# Substitutions in a minibinder against bacterial acylphosphatase

The target was a bacterial acylphosphatase.

Target sequence: MVRFYFRFTGRVQGVGFRFFVAMNAERCHLTGWVKNMSDGSVTAEVQGTRVEIEKFLNLIQTGNRFVRVDEIEKEERPYEENEKRFHVRY

Starting binder: QRPPTADELMREARRRYGAVLPFLPRELRRRAFEEFMRAVRGYPEDFRRRMRAWLRRRLGLDV

A model of the two together, with the target as the first chain:
């Protein structure tokens, strides 16, 4: 079990991206959070197996007419033992 | 290139969101619906009407 922080830049706010992240995290059995930042980026922390996190990233970084992910910053973080759900933070 | 049709837009929306929408936590569904509808406000009315109906059904909302 590992935990990562991510920062997504591009056309990622106001286009349903936070909720797309949350839906795919739940589908991949990940816990953590996702948040819109005042600079226009979206940040998240996700934890689970490396395989599930890699699947999650492949699902969310694919662009479409509504969302464009230009850059993804990644940083490992300490695992949170008591985290049971994935949350959208405000 | 020419603008996408409502059919093309709905096909893309179903492809991207169809399998994952049921995983959206129940307490977030109304807010997510509002943001999705805001995100497509600049698109043709027939697409927006179809998207609203589809999201309402997939999320189980009374809107």
């Amino acid at each position: 079990m590992v935990r990562f922080y991510f920062r997504f830049t591009g056309r990622v706010q106001g286009v349903g991206f936070r909720f797309f992240v949350a839906m795919n995290a739940e589908r991949c059995h990940l816990t953590g959070w996702v948040k819109n930042m005042s600079d226009g980026s979206v940040t998240a922390e996700v934890q689970g197996t490396r395989v599930e996190i890699e699947k999650f990233l492949n699902l969310i970084q694919t662009g479409n007419r509504f969302v464009r992910v230009d850059e993804i910053e990644k940083e490992e973080r300490p695992y949170e033992e008591n985290e049971k759900r994935f949350h959208v933070r405000y | 290139q020419r603008p996408p049709t409502a059919d093309e837009l709905m096909r893309e929306a179903r492809r991207r969101y169809g399998a994952v929408l049921p995983f959206l936590p129940r307490e977030l569904r109304r807010r997510a619906f509002e943001e999705f509808m805001r995100a497509v406000r600049g698109y043709p009315e027939d697409f927006r009407r179809r998207m609203r109906a589809w999201l309402r059904r997939r999320l189980g909302l009374d809107v």

The structures and binding effects described here may be plausible, but all were computed rather than measured.

## 1. L9Y

The L9Y mutant ranked worse than the starting design. In binder helix 1, L9 had only grazed target R65 and F66, and with tyrosine there the binder could not be placed reliably. The ring may have been too bulky for this spot.

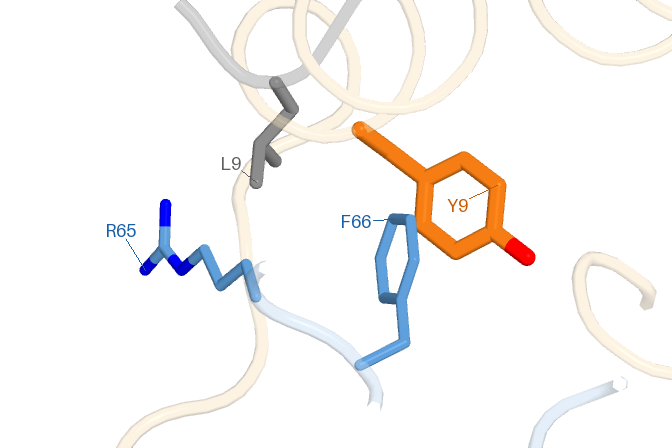
L9Y near target R65 and F66, with the old side chain in gray, the new one in orange and target residues in blue. Throughout, dashed lines are the polar contacts of just the one model drawn; only those that persist from model to model count as bonds in the text.

## 2. A19E

A19E left the ranking about where it was, and the starting design remained the running best. Alanine in helix 1 had just reached target R27, and glutamate made a salt bridge to it. Meanwhile binder E35 lost its hydrogen bond to the target G14 backbone, which, with the cost of desolvating the charges, may have offset any gain.

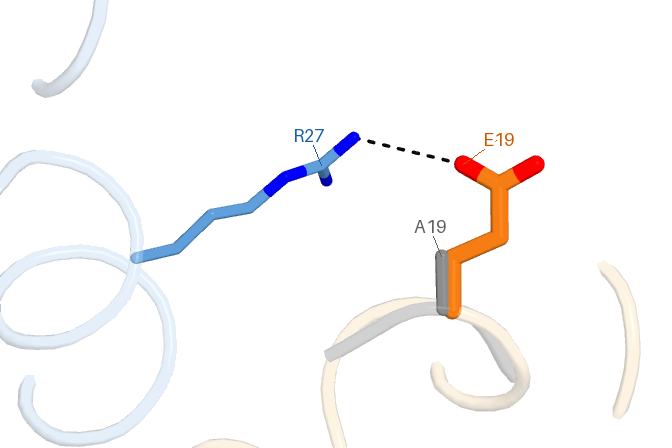
A19E beside target R27.

## 3. L28Q

With L28Q, the design was predicted to bind far worse. The helix 2 leucine had rested against target V88, whereas the mutant had no dependable docking arrangement. Glutamine's long, polar side chain may have suited that nonpolar contact poorly.

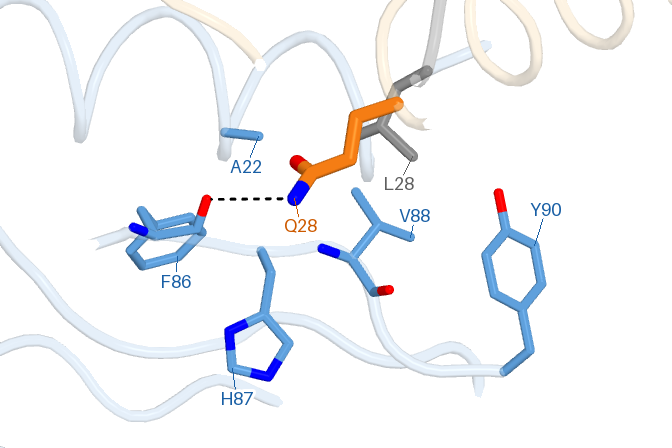
L28Q with target A22, F86, H87, V88 and Y90.

## 4. E12Q

E12Q ranked worse than the running best. From helix 1, E12 had lain against target N64 and R65, with a salt bridge to the arginine and a hydrogen bond to its backbone. Glutamine keeps the shape but drops the charge, so losing the ion pair was a likely cause, although the mutant's placement was too uncertain to check.

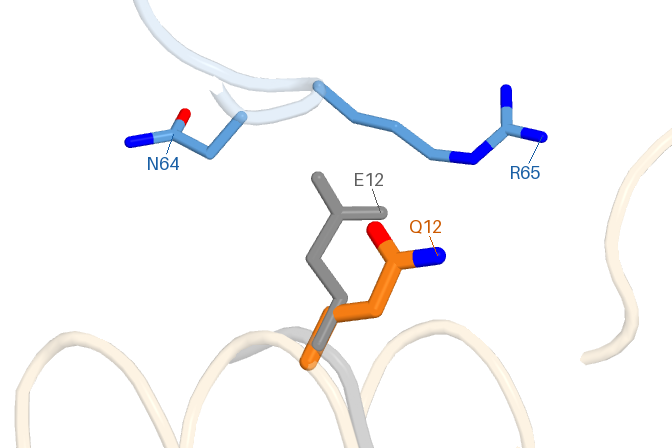
E12Q alongside target N64 and R65.

## 5. F23P

Predicted binding was far worse for F23P. At the end of helix 1, the phenylalanine had covered target M23, E26 and R27, and no trustworthy complex emerged without it. Proline removes both the aromatic surface and the backbone amide hydrogen, so it could have harmed the helix as well as the contact.

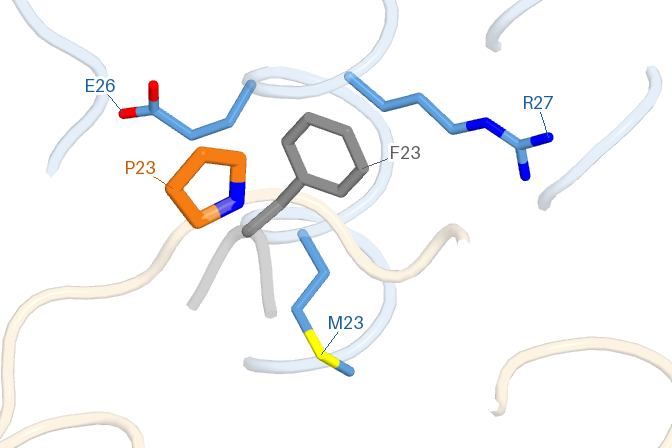
F23P laid onto the earlier design's pose, with target M23, E26 and R27.

## 6. R16F

The R16F mutant was predicted to bind far better and became the running best. Arginine in helix 1 had contacted target F20 and N64 and hydrogen-bonded to the target T62 backbone. Phenylalanine instead settled against the target loop at G63, N64 and F66. Next door, binder Y17 gained a hydrogen bond to target N64 and contact with F66.

Binder E12 and E35 lost their hydrogen bonds to the target backbone. I would infer that aromatic packing around target F66, with no arginine charge to desolvate, more than paid for these losses.

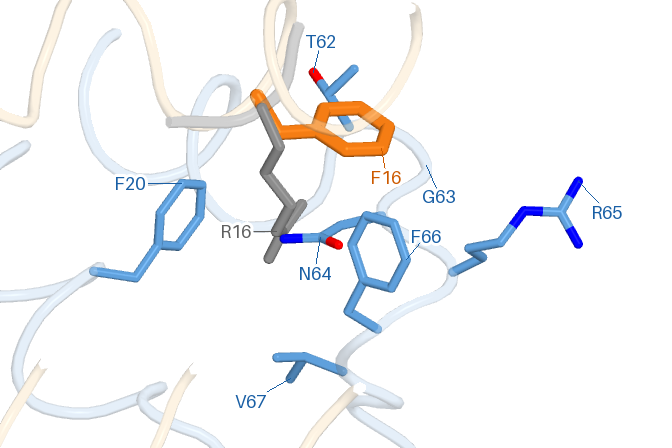
R16F among target F20, T62, G63, N64, R65, F66 and V67.

## 7. M51F

Added to R16F, M51F ranked better and was carried forward. Neither side chain at this helix 3 position kept up any contact with the target, but the binder shifted its pose. Binder F16 left target G63 and reached F20 and V67. Binder Y17 gave up target F20 and its hydrogen bond to N64, and bonded to the target V15 backbone instead. The benefit was presumably indirect, perhaps from repacking among the binder's own helices.

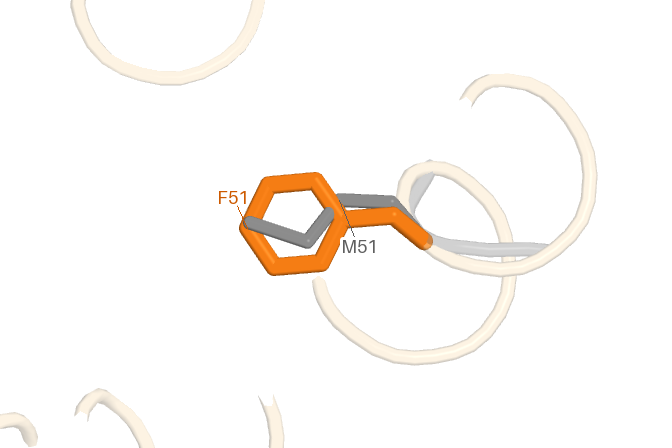
M51F with the old binder laid onto the new pose and no target residue close enough to draw.

## 8. L28T

L28T ranked about level with R16F+M51F and was not kept. In this pose binder L28 leaned on target Y90, which the shorter threonine only brushed. Elsewhere, binder A19 picked up target M23 as binder V20 lost it. Given the earlier glutamine result, this tolerance suggested that side-chain shape or the current pose mattered more than polarity alone.

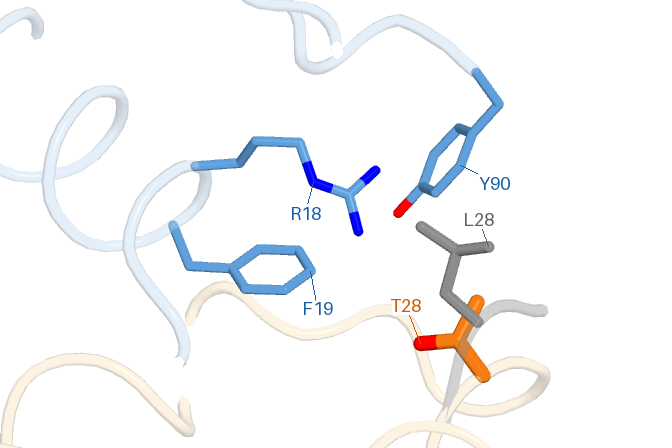
L28T near target R18, F19 and Y90.

## 9. F23L

The F23L substitution was predicted to bind worse. The binder's ring now spanned target F19, A22, M23 and E26, while leucine reached only F19 and M23. Leucine is hydrophobic and comfortable in a helix, so this result and the proline one together pointed to a need for phenylalanine's broad surface.

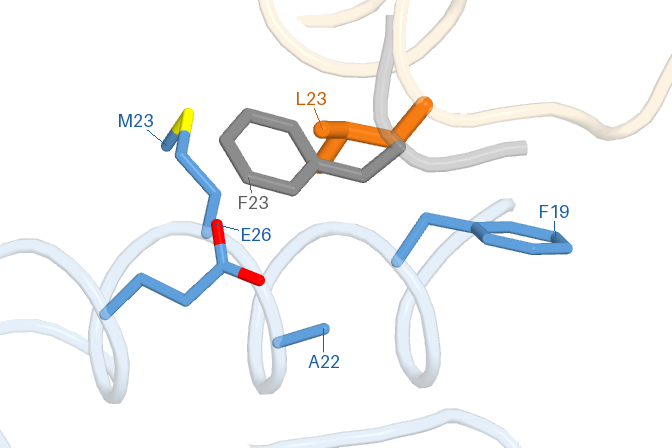
F23L with target F19, A22, M23 and E26.

## 10. V20M

V20M ranked better, making R16F+V20M+M51F the running best. Methionine in helix 1 touched the same target residues as valine had: F19, F20 and M23. Around it, binder A19 reached target M23, binder R31 met target Y90, and binder F23 moved from target F19 and A22 to R27. The flexible, unbranched chain may have filled the hydrophobic patch more snugly, and methionine also favors a helix more than valine does.

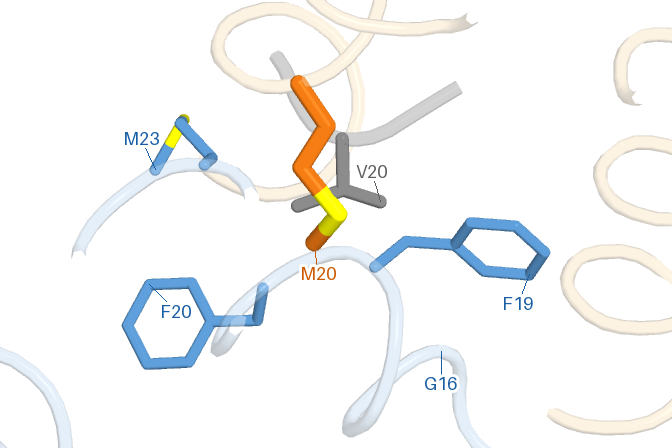
V20M with target G16, F19, F20 and M23.

## 11. E35D

The E35D mutant ranked far worse than the running best. From helix 2, glutamate had fitted against target G14, G16 and F19, hydrogen-bonded to the backbone of V15 and G16, and formed a salt bridge with R18. Aspartate, a methylene shorter, retained the salt bridge and the F19 contact but lost those backbone bonds. A new hydrogen bond from the binder A39 backbone to target R11 did not compensate. Apparently the carboxylate had to reach the loop itself.

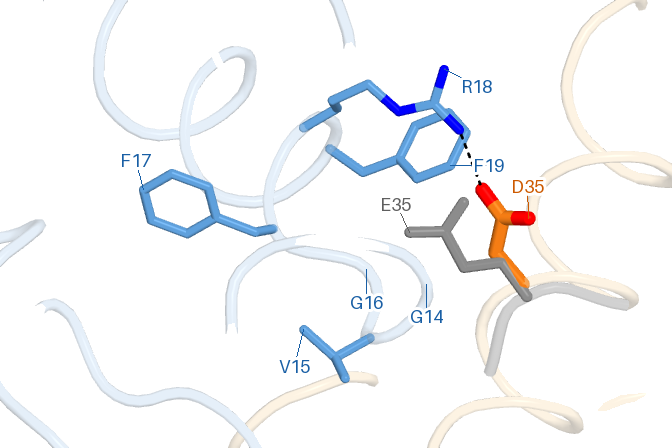
E35D with target G14, V15, G16, F17, R18 and F19.

## 12. Y43V

Y43V was predicted to bind far worse. Tyrosine had extended from a binder loop onto target R65 and F66. Valine made no lasting contact, and binder V40 also came away from target F66. The small side chain was probably unable to span the gap to this target loop.

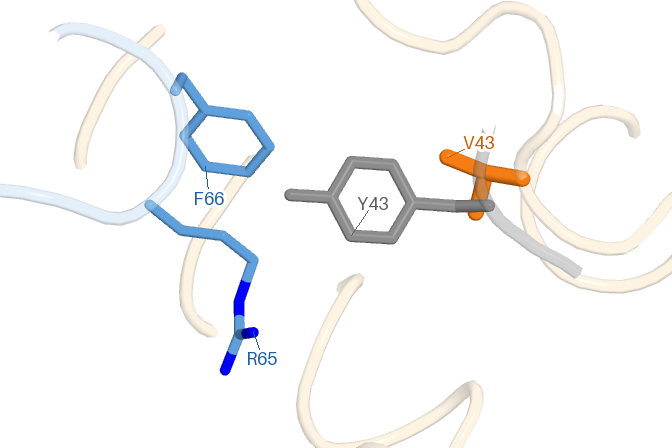
Y43V beside target R65 and F66.

## 13. Y17L

Introducing Y17L gave a design that ranked far worse. The helix 1 tyrosine had touched target V15 and F66 while hydrogen-bonding to the V15 backbone; the mutant yielded no convincing bound arrangement. Leucine lacks both the ring and the hydroxyl, so either loss could have been responsible.

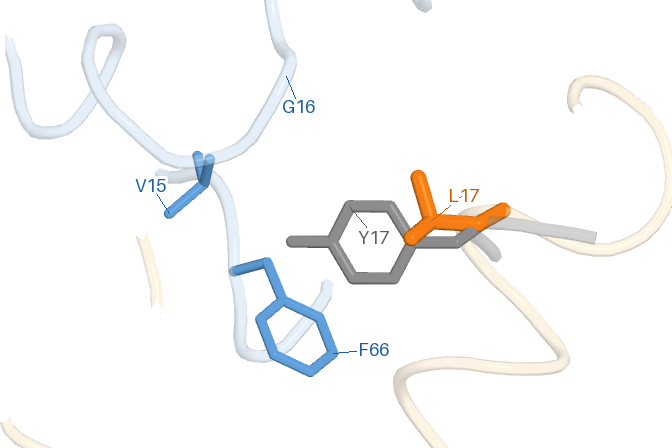
Y17L with target V15, G16 and F66.

## 14. A32F

For A32F, predicted binding was far worse. Alanine in helix 2 had sat against target F19, whereas phenylalanine met target G16. The disturbance spread to helix 1, where binder F16 lost target F66 and V67 and gained G63, and binder Y17 bonded to target N64 again. The ring most likely did not fit in alanine's space and displaced the binder.

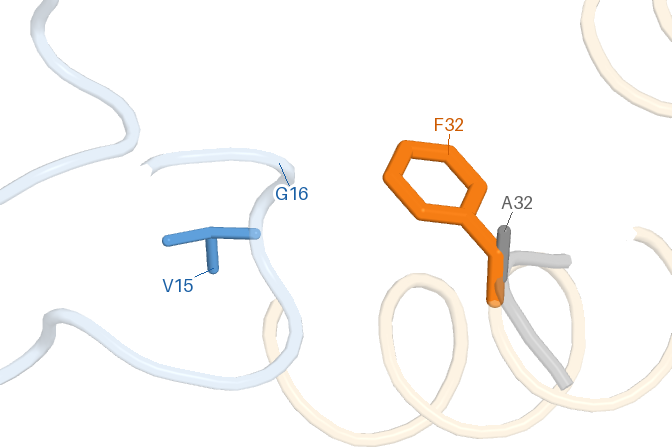
A32F with target V15 and G16, the old binder laid onto the new pose.

## 15. L9D

L9D made little difference to the ranking, and the running best stood. Leucine's contact with target R65 became a salt bridge from aspartate, but binder E12 lost its own bridge to that arginine. Binder A19 and V40 also slipped from target M23 and F66, respectively. One ion pair seemed simply to have replaced another, and the compact aspartate was tolerated where tyrosine, in the starting design, had not been.

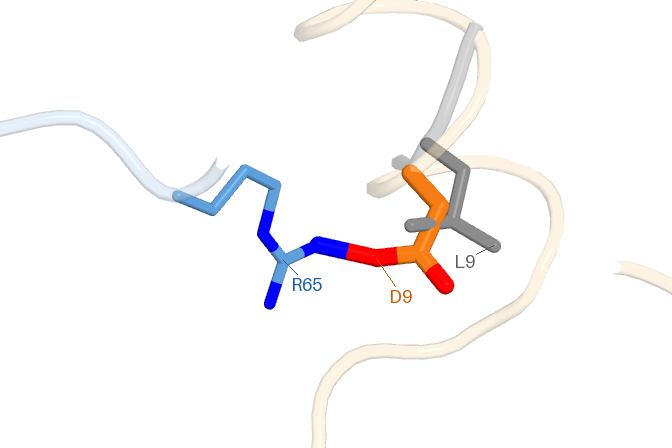
L9D beside target R65.

## 16. L28I

The L28I mutant ranked far worse. Leucine had contacted target F19 and Y90, and isoleucine kept only F19. Binder M20, F23 and E35 also lost touch with target M23, E26 and F19, respectively. Neither branching near the backbone nor withdrawal from target Y90 was a sufficient explanation, since threonine had shown much the same features without penalty before V20M. The wider loosening may have mattered, but the contacts did not clearly account for so large a drop.

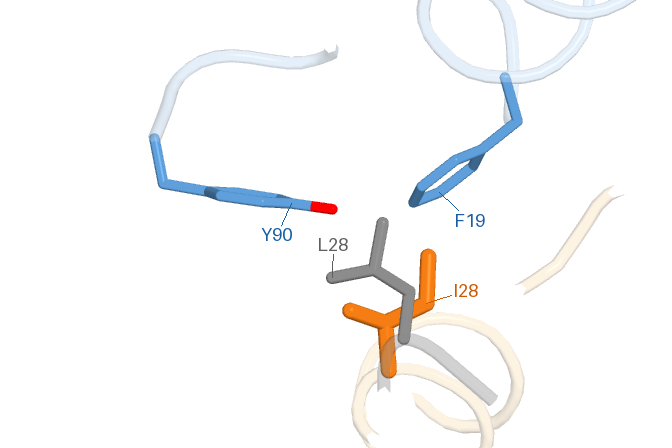
L28I with target F19 and Y90.

## The final design and what the target favors

The overall best was R16F+V20M+M51F, which had a confidently modelled interface and was predicted to bind far better than the starting design.

Final binder: QRPPTADELMREARRFYGAMLPFLPRELRRRAFEEFMRAVRGYPEDFRRRFRAWLRRRLGLDV

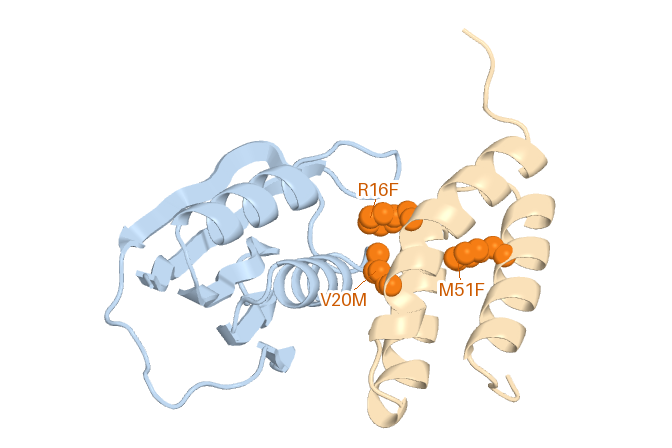
The whole final complex, with the target in pale blue, the binder in pale orange and the side chains changed by R16F+V20M+M51F as orange spheres.

The predictions favored aromatic side chains around target F66: binder F16, Y43 and Y17, the last also bonding to the target V15 backbone. Along the target helix bearing F19, F20 and M23, they favored methionine at binder position 20, a broad ring at 23 and a small residue at 32. The clearest polar requirement was binder E35, long enough to reach the target V15 and G16 backbone while pairing with R18. An acid at binder position 12 suited target R65, and phenylalanine at binder position 51 helped from outside the interface.

Extra salt bridges from binder positions 9 and 19 brought no predicted gain. Binder position 28 was safest as leucine, although threonine was tolerated in one background. The changes to avoid, by these predictions, were adding bulky rings at binder positions 9 or 32, removing those at 17, 23 or 43, neutralizing E12 and shortening E35.